The starting design is a nanobody modelled against a bacterial carboxymuconolactone decarboxylase family protein. All structures and binding effects here are computed, with outcomes taken from an interface score rather than an experiment.

Target: MIPKRYQQMHQQHPELMQAYEAFGKAAKEAGPLSPREVALVKLAISLGSGLEGAAHSHCRKALEAGCTPDDLRHVALVSAPTIGFPTMMRARSWVEDVIAKASPADPA

Starting nanobody: QVQLVESGGGLVQAGGSLRLACIASGRGLEDYFLAWFRQAPGKEREFVAAIGSEGGTTYYGESVKGRFTISRDNAKNTVYLQMNRLKPEDTAVYFCAAIWLGAVNRRSPSSVNFWGQGTQVTVSS

Predicted complex (target, then binder):
Amino acid sequence: MIPKRYQQMHQQHPELMQAYEAFGKAAKEAGPLSPREVALVKLAISLGSGLEGAAHSHCRKALEAGCTPDDLRHVALVSAPTIGFPTMMRARSWVEDVIAKASPADPA
Amino acid sequence: QVQLVESGGGLVQAGGSLRLACIASGRGLEDYFLAWFRQAPGKEREFVAAIGSEGGTTYYGESVKGRFTISRDNAKNTVYLQMNRLKPEDTAVYFCAAIWLGAVNRRSPSSVNFWGQGTQVTVSS
């Protein structure tokens, strides 16, 4: 579910939110990266910026774009030399928040 | 727990249009594709269409591509299936479904986490 605050922004400031979404679309389309590649980059930026809600959202968007749970885990792990090991561990926890949802195949 | 309730089924003449709705409720809806499957008498459930949560990614079955459009209103927790140029072979019970975003095979009934009760669509020749 899209967060309530985001939906309220659309209701209260429709022109601003239309411009914001158009900016996002233009950025996504500005170069040759595939939707999968764009999703992984945006996830990495959110993990490095320390924004938990954005990290959760970009995990979901990456899965929608065809990224696997292991792709998402690797993004968190590969970040450690750049953002530091403790920061990577926090980022990893946010990735696992999304991935740890129940699978329909989990055995009893 | 996710609950899914379909509506909008009915009888329509070939060439006509119908719009199905599915109202989703429960926790964690943002973690699922919302999808439509259908089951004709004596046949297995067939994937029709799916839509992601925040990114809006869509998938369509080959038999409906170009004729059906799936959309999702996250403010209302509702997914719609607009069915145009209906054919008698589209006659089936249509089921709303929720499929975890990380599922390996998103088009398989075996990947579905939650099913709706179904709504009948009948297309007369």
């Amino acid at each position: 579910m899209i967060p309530k605050r985001y939906q309220q922004m659309h209701q209260q400031h429709p022109e601003l939110m239309q411009a914001y979404e158009a900016f996002g679309k233009a950025a996504k389309e500005a170069g040759p990266l595939s939707p999968r590649e764009v999703a992984l980059v945006k996830l990495a930026i959110s993990l490095g910026s320390g924004l938990e809600g954005a990290a959760h959202s970009h995990c979901r968007k990456a899965l929608e774009a065809g990224c696997t749970p292991d792709d998402l885990r690797h993004v968190a792990l590969v970040s450690a030399p750049t953002i530091g090991f403790p920061t990577m561990m926090r980022a990893r926890s946010w990735v696992e928040d999304v991935i740890a949802k129940a699978s329909p195949a989990d055995p009893a | 727990q996710v609950q899914l309730v379909e509506s909008g089924g009915g009888l329509v003449q070939a060439g006509g249009s119908l719009r199905l709705a599915c109202i989703a409720s429960g926790r964690g809806l943002e973690d699922y594709f919302l999808a439509w499957f259908r089951q004709a008498p004596g046949k297995e459930r067939e994937f029709v269409a799916a839509i992601g949560s925040e990114g809006g990614t869509t998938y369509y079955g080959e038999s409906v591509k170009g004729r059906f459009t799936i959309s999702r209103d996250n403010a209302k927790n509702t997914v719609y299936l607009q069915m145009n140029r209906l054919k008698p072979e589209d006659t089936a019970v249509y089921f709303c479904a929720a499929i975890w975003l990380g599922a390996v095979n998103r088009r398989s009934p075996s990947s579905v986490n939650f099913w709706g009760q179904g709504t009948q669509v009948t297309v007369s020749s």

Numbering runs sequentially along each chain, not by an antibody scheme. The binder's CDR2 loop surrounds the target's helical Glu64 with hydrogen bonds, many from backbone. CDR1 lies against target Met1, Arg60 and Glu64, and CDR3 against target Arg60, Leu63 and Glu64. Each round substitutes binder residues in the incumbent, the best design so far.

Problem. Glu30 to Gln alters a residue resting on target Met1 and Arg60, and Gly52 to Asn one that grazes target Glu64. How does the pair fare?

Solution. It is inferior by the score. No reliable pose emerges, so contacts cannot explain why.

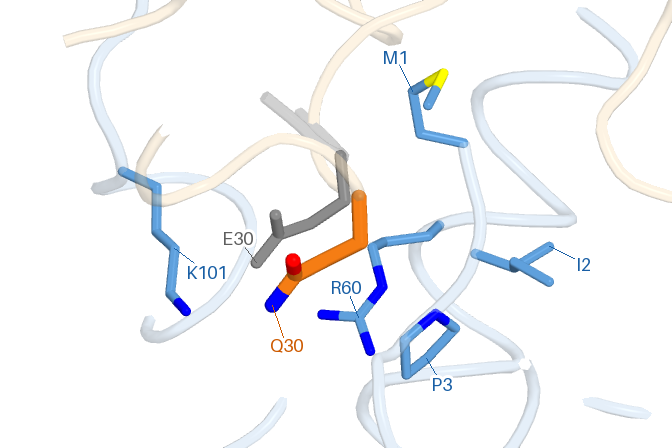
Glu30 to Gln near target Met1 and Arg60, with the old side chain gray, the new orange and target residues blue. Only one of the repeated predictions is pictured each time, with dashes for its possible hydrogen bonds; the text goes by what most predictions agree on, which may be fewer bonds.

Problem. Gly52 to Arg comes with Asn113 to Tyr. The originals only brush target Glu64 and Pro104, respectively. What follows?

Solution. The score rates this far inferior, and its placement is uncertain. Arginine may not fit where glycine leads into CDR2.

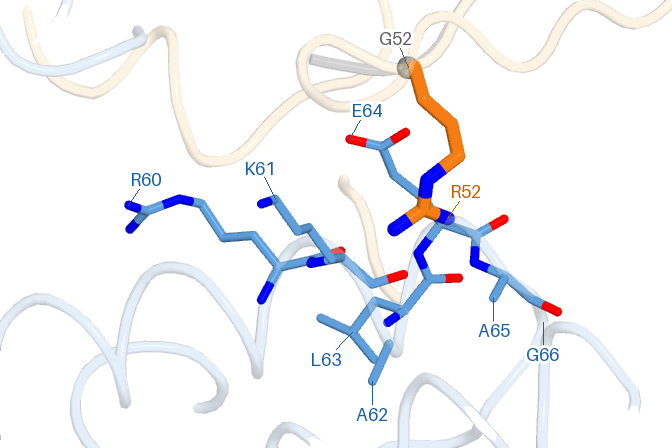
Gly52 to Arg, overlaid on the earlier pose, near target Glu64.

Problem. Glu30 lies against target Met1 and Arg60, while Asp31 hardly reaches target Arg60 and Lys101. What do Glu30 to Tyr and Asp31 to Tyr do?

Solution. Superior by the score, this becomes the incumbent. Tyr30 keeps the contact with target Arg60, and Tyr31 spreads across target Arg60, Val98, Lys101 and Ala102. A ring covering their nonpolar portions plausibly helps, though neither substitution is tested alone.

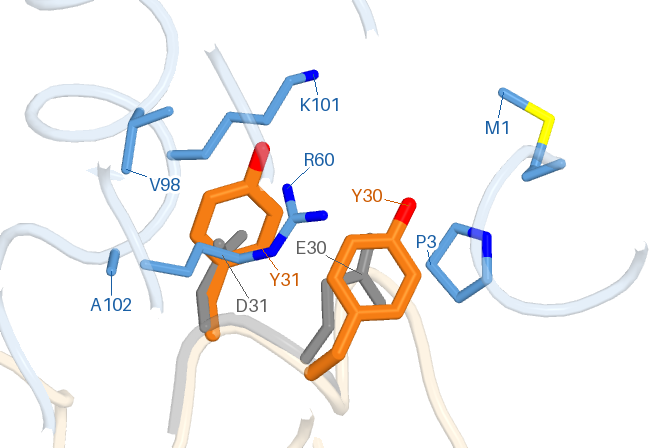
Glu30 to Tyr and Asp31 to Tyr near target Arg60, Val98 and Lys101.

Problem. Tyr30 to Glu restores the acid beside target Arg60. Trp100 to Tyr shrinks a residue that contacts target Pro69, Ala102 and Ser103 and hydrogen-bonds to that alanine's backbone. What results?

Solution. The variant is superior, and both substitutions carry forward. Glu30 still meets target Arg60, and Tyr100 rests on target Ala102 and Pro104. Binder Gly102 gains a backbone-to-backbone hydrogen bond with target Ala102, so the smaller ring may let CDR3 settle closer.

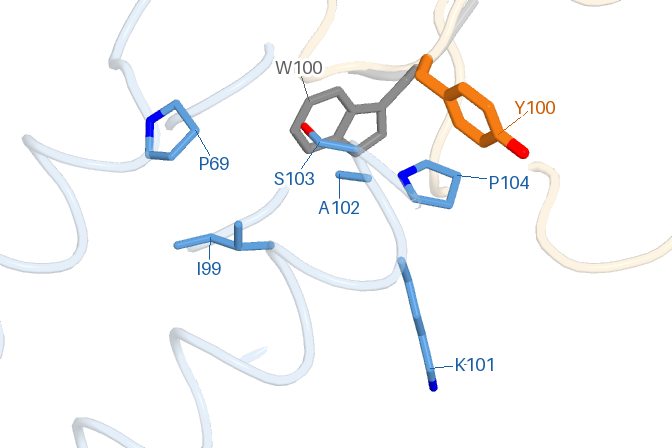
Trp100 to Tyr near target Pro69, Ala102 and Pro104.

Problem. Glu54 forms a salt bridge with target Arg60 and hydrogen-bonds to target Ser57, while Tyr59 bonds to target Glu64's backbone. How do Glu54 to Ile and Tyr59 to Gly compare?

Solution. They are far inferior by the score and yield no dependable pose. Neither new residue can make those side-chain bonds, a likely cause.

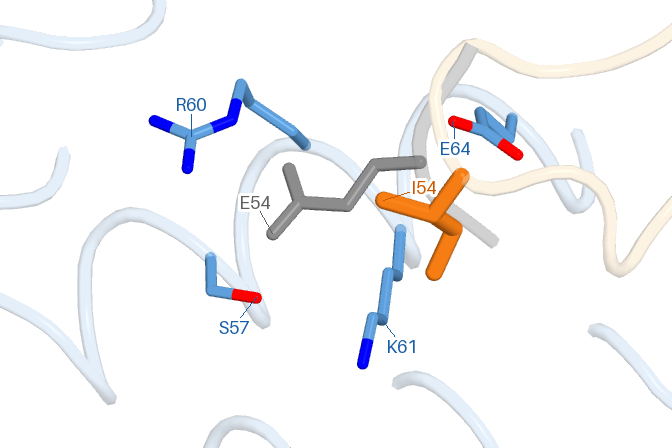
Glu54 to Ile, overlaid on the earlier pose, near target Ser57 and Arg60.

Problem. Gly55 to Leu alters a residue whose backbone bonds to target Glu64. Tyr100 to Trp enlarges the ring on target Ala102 and Pro104. Which way does the score move?

Solution. The design proves inferior. Leu55 adds packing against target Lys61, Glu64 and Ala65, and Trp100 regains target Pro69. However, the pose shifts, breaking hydrogen bonds from Tyr31 to target Arg60 and from Glu54 to target Ser57, which may outweigh the gains.

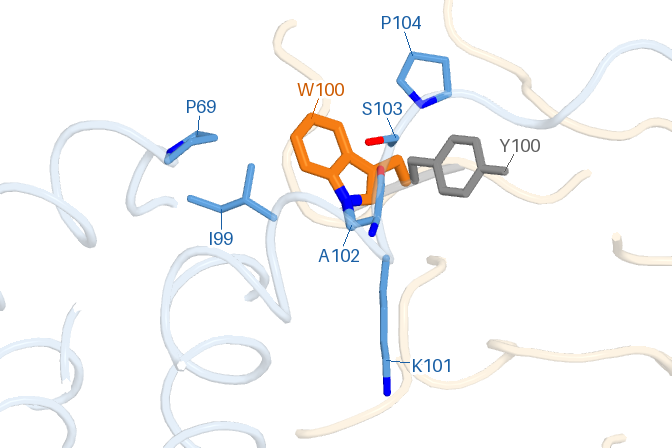
Tyr100 to Trp near target Pro69, Ala102 and Pro104.

Problem. Tyr100 sits on target Ala102 and Pro104, and Leu101 on target Arg60, Leu63 and Glu64. What about Tyr100 to Gln with Leu101 to Trp?

Solution. This is far inferior, with no trustworthy placement. Losing one ring, or crowding the helix with another, could be responsible.

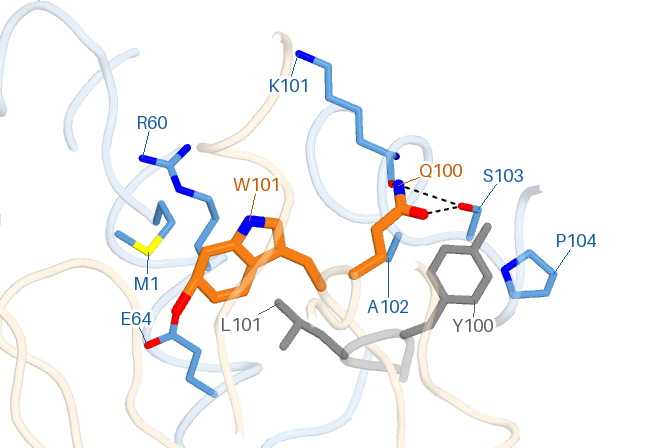
Tyr100 to Gln and Leu101 to Trp near target Arg60, Glu64 and Ala102.

Problem. Tyr31 to Asp removes the ring spanning target Arg60, Val98, Lys101 and Ala102. Asn105 to Asp changes a residue without stable target contact. What happens?

Solution. By the score, the result is far inferior. Asp31 forms a salt bridge with target Arg60 and touches target Lys101, while Asp105 stays unengaged. The charge pair apparently cannot replace broad packing, although Asp105 may also cost something.

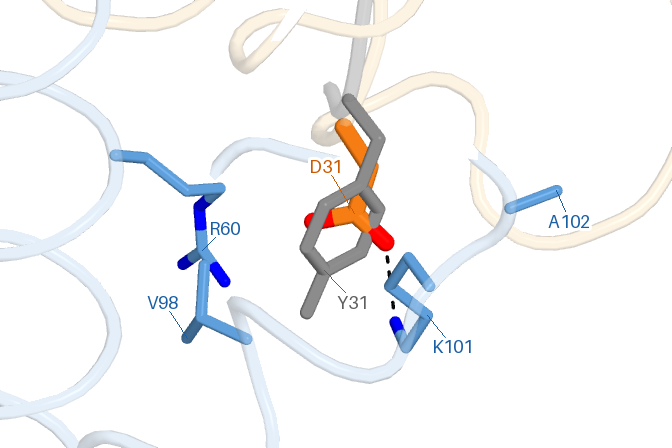
Tyr31 to Asp near target Arg60, Val98, Lys101 and Ala102.

Problem. Tyr31 to Leu replaces that same ring, and Phe33 to Tyr adds a hydroxyl to one lying on target Glu64. How does this rank?

Solution. It ranks far inferior and lacks a clear pose. Leucine may miss tyrosine's reach and hydrogen bond, or Tyr33 may be cramped.

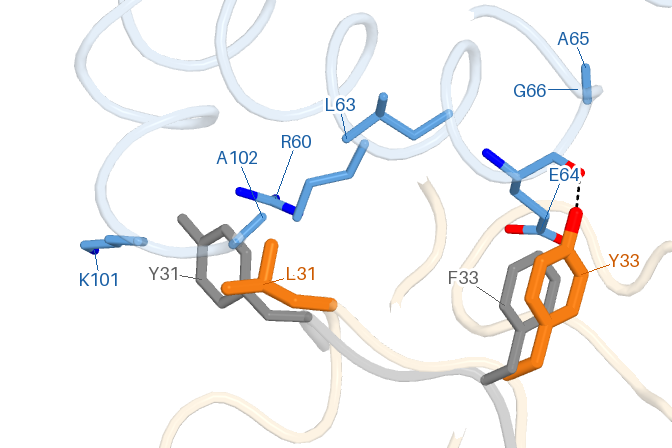
Tyr31 to Leu and Phe33 to Tyr near target Arg60 and Glu64.

Problem. Leu101 nestles against target Arg60, Leu63 and Glu64, and Gly102 pairs backbones with target Ala102. What do Leu101 to Arg and Gly102 to Arg bring?

Solution. A far inferior design results, its pose unresolved. Two bulky cations near target Arg60 could cause both crowding and repulsion.

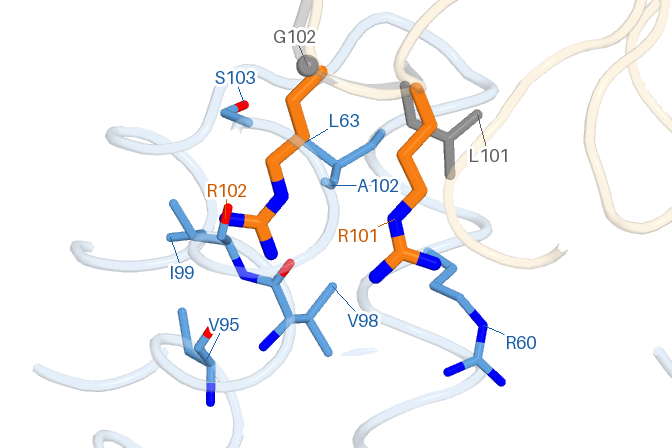
Leu101 to Arg and Gly102 to Arg, overlaid on the earlier pose, near target Arg60 and Ala102.

Problem. Tyr31 to Asp and Glu54 to Lys change two partners of target Arg60, one hydrogen-bonded and one salt-bridged. What is the effect?

Solution. The pair scores as far inferior and cannot be placed reliably. Beyond the lost ring, lysine probably faces repulsion from target Arg60 and Lys61.

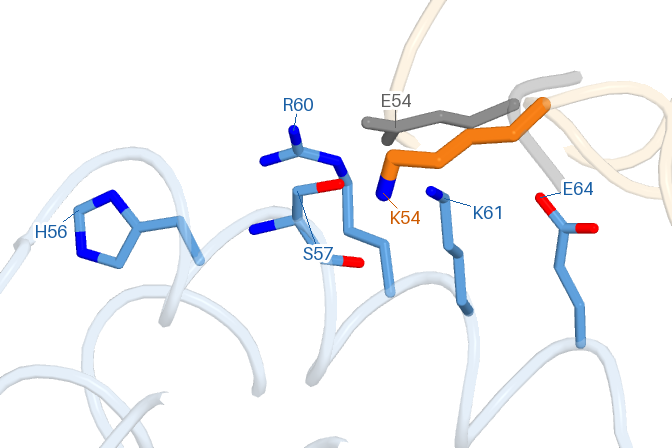
Glu54 to Lys, overlaid on the earlier pose, near target Arg60 and Lys61.

Problem. Glu30 leans on target Arg60, and Phe33 on target Glu64. How do Glu30 to Val and Phe33 to Arg perform?

Solution. They are inferior by the score. Val30 reaches target Ile2, Pro3 and Arg60, while Arg33 trades packing for a hydrogen bond to target Glu64's backbone. Tyr31 and Glu54 lose their respective hydrogen bonds to target Arg60 and Ser57, perhaps explaining the drop.

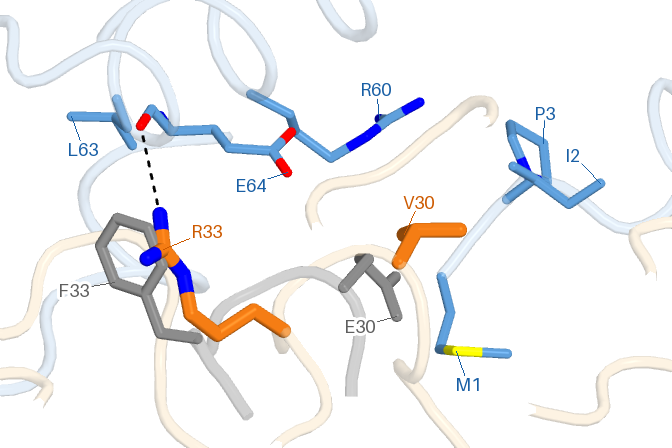
Glu30 to Val and Phe33 to Arg near target Pro3, Arg60 and Glu64.

Problem. Gly52 to Ser adds a side chain at the edge of target Glu64. Leu101 to Gln puts an amide where leucine meets target Arg60, Leu63 and Glu64. What follows?

Solution. The variant is far inferior, without a credible pose. Glutamine may suit this partly nonpolar patch poorly, though serine could contribute.

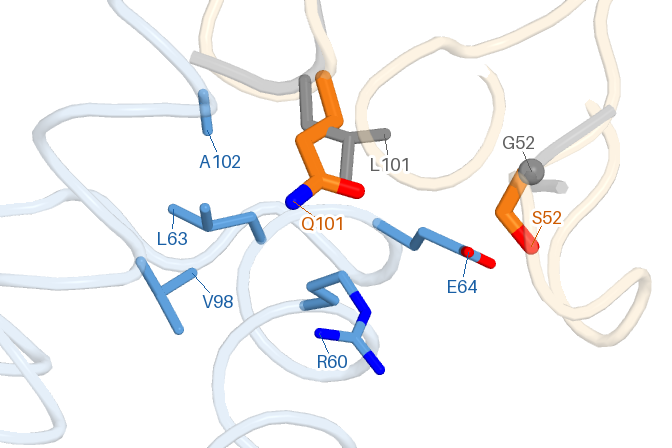
Gly52 to Ser and Leu101 to Gln, overlaid on the earlier pose, near target Leu63 and Glu64.

Problem. Ser53 and Tyr59 both hydrogen-bond with target Glu64. What comes of Ser53 to Asn and Tyr59 to Trp?

Solution. The score finds them inferior. Asn53 keeps its backbone bond and gains target Met1, but Trp59 loses its bond. Binder Phe33 and Thr57 also stop packing against target Glu64, suggesting a looser fit there despite new hydrogen bonds nearby.

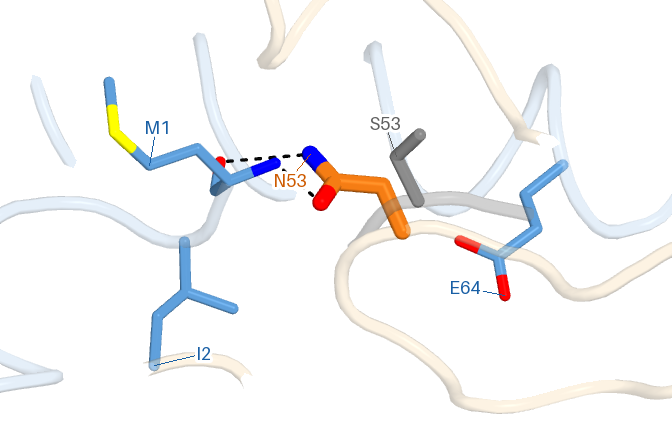
Ser53 to Asn near target Met1, Ile2 and Glu64.

Problem. Glu30 to Arg reverses a charge lying against target Arg60, and Gly52 to Ser changes the residue skimming target Glu64. How does this compare?

Solution. It is far inferior, with no settled pose. Repulsion between the arginines is one possibility.

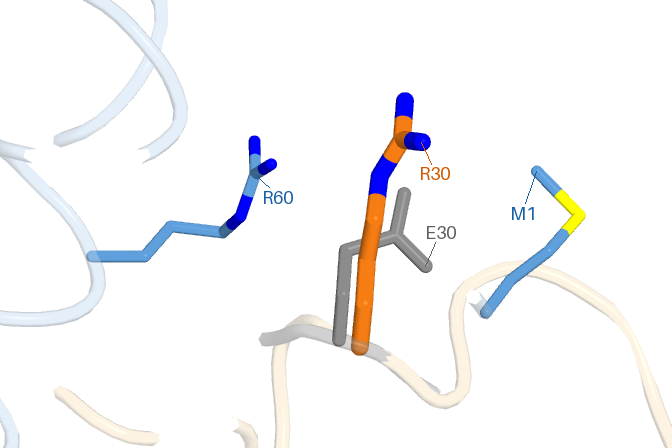
Glu30 to Arg, overlaid on the earlier pose, near target Met1 and Arg60.

Problem. Phe33 to Leu trims a side chain resting on target Glu64, while Asn113 to His changes one with no lasting target contact. What results?

Solution. This design is superior by the score and becomes the incumbent. Leu33 retains the contact, His113 makes no steady one, and binder Thr57 gains target Ala65. Leucine may allow a closer fit, but the contacts explain little, since binder Glu54 also nears the like-charged target Glu64.

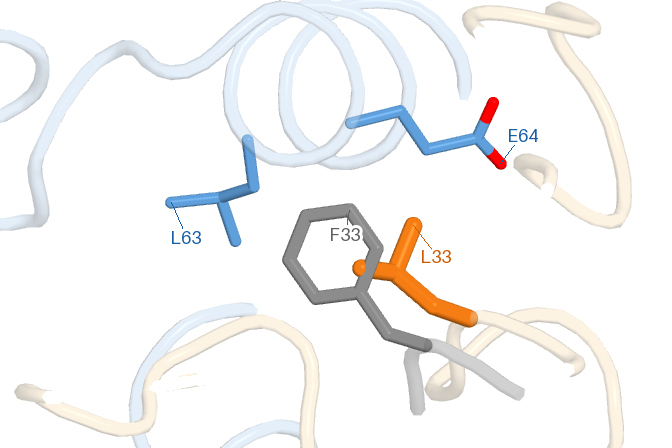
Phe33 to Leu near target Leu63 and Glu64.

Problem. Gly52 and Ala103 lightly touch target Glu64 and Ala102, respectively. What do Gly52 to Ser and Ala103 to Ile do?

Solution. Together they are inferior. Ser52 adds no real contact, while Ile103 reaches target Pro104. The likely cost lies elsewhere, as Leu33 leaves target Glu64 and the hydrogen bonds from Tyr31 to target Arg60 and Glu54 to target Ser57 disappear.

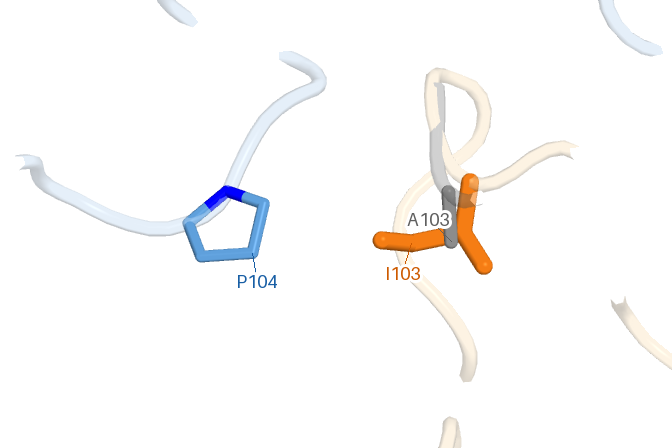
Ala103 to Ile near target Pro104.

The best design overall carries Asp31 to Tyr, Phe33 to Leu, Trp100 to Tyr and Asn113 to His. It is far superior to the start by the score, and its interface is predicted with moderate confidence.

Final nanobody: QVQLVESGGGLVQAGGSLRLACIASGRGLEYYLLAWFRQAPGKEREFVAAIGSEGGTTYYGESVKGRFTISRDNAKNTVYLQMNRLKPEDTAVYFCAAIYLGAVNRRSPSSVHFWGQGTQVTVSS

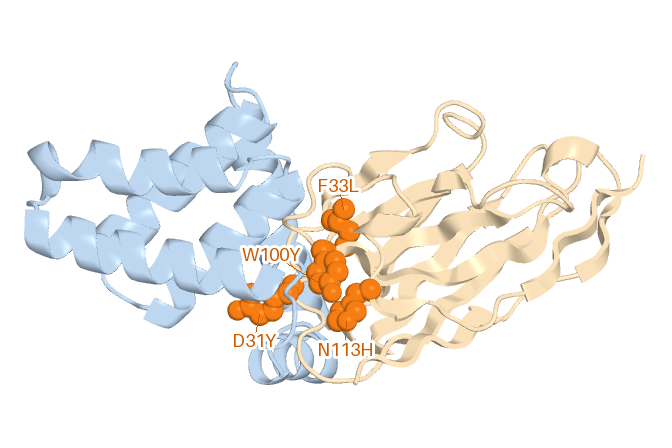
The final complex, with the target pale blue, the binder pale orange and changed side chains as orange spheres.

The predictions favor a binder that encloses target Arg60 and Glu64 and extends toward target Ala102, although paired substitutions make each preference an inference. In CDR1, that means tyrosine at 31 for broad packing and a hydrogen bond, and a compact hydrophobe such as leucine at 33. In CDR2, it means glutamate at 54 for the salt bridge, tyrosine at 59 to bond with target backbone, and glycines at 52 and 55. In CDR3, they favor Tyr100 and Leu101 for packing, followed by Gly102 for a close backbone approach. They disfavor positive charges near target Arg60, polar or bulky replacements for binder Leu101, and extra contacts gained at the expense of the hydrogen bonds from binder Tyr31 and Glu54.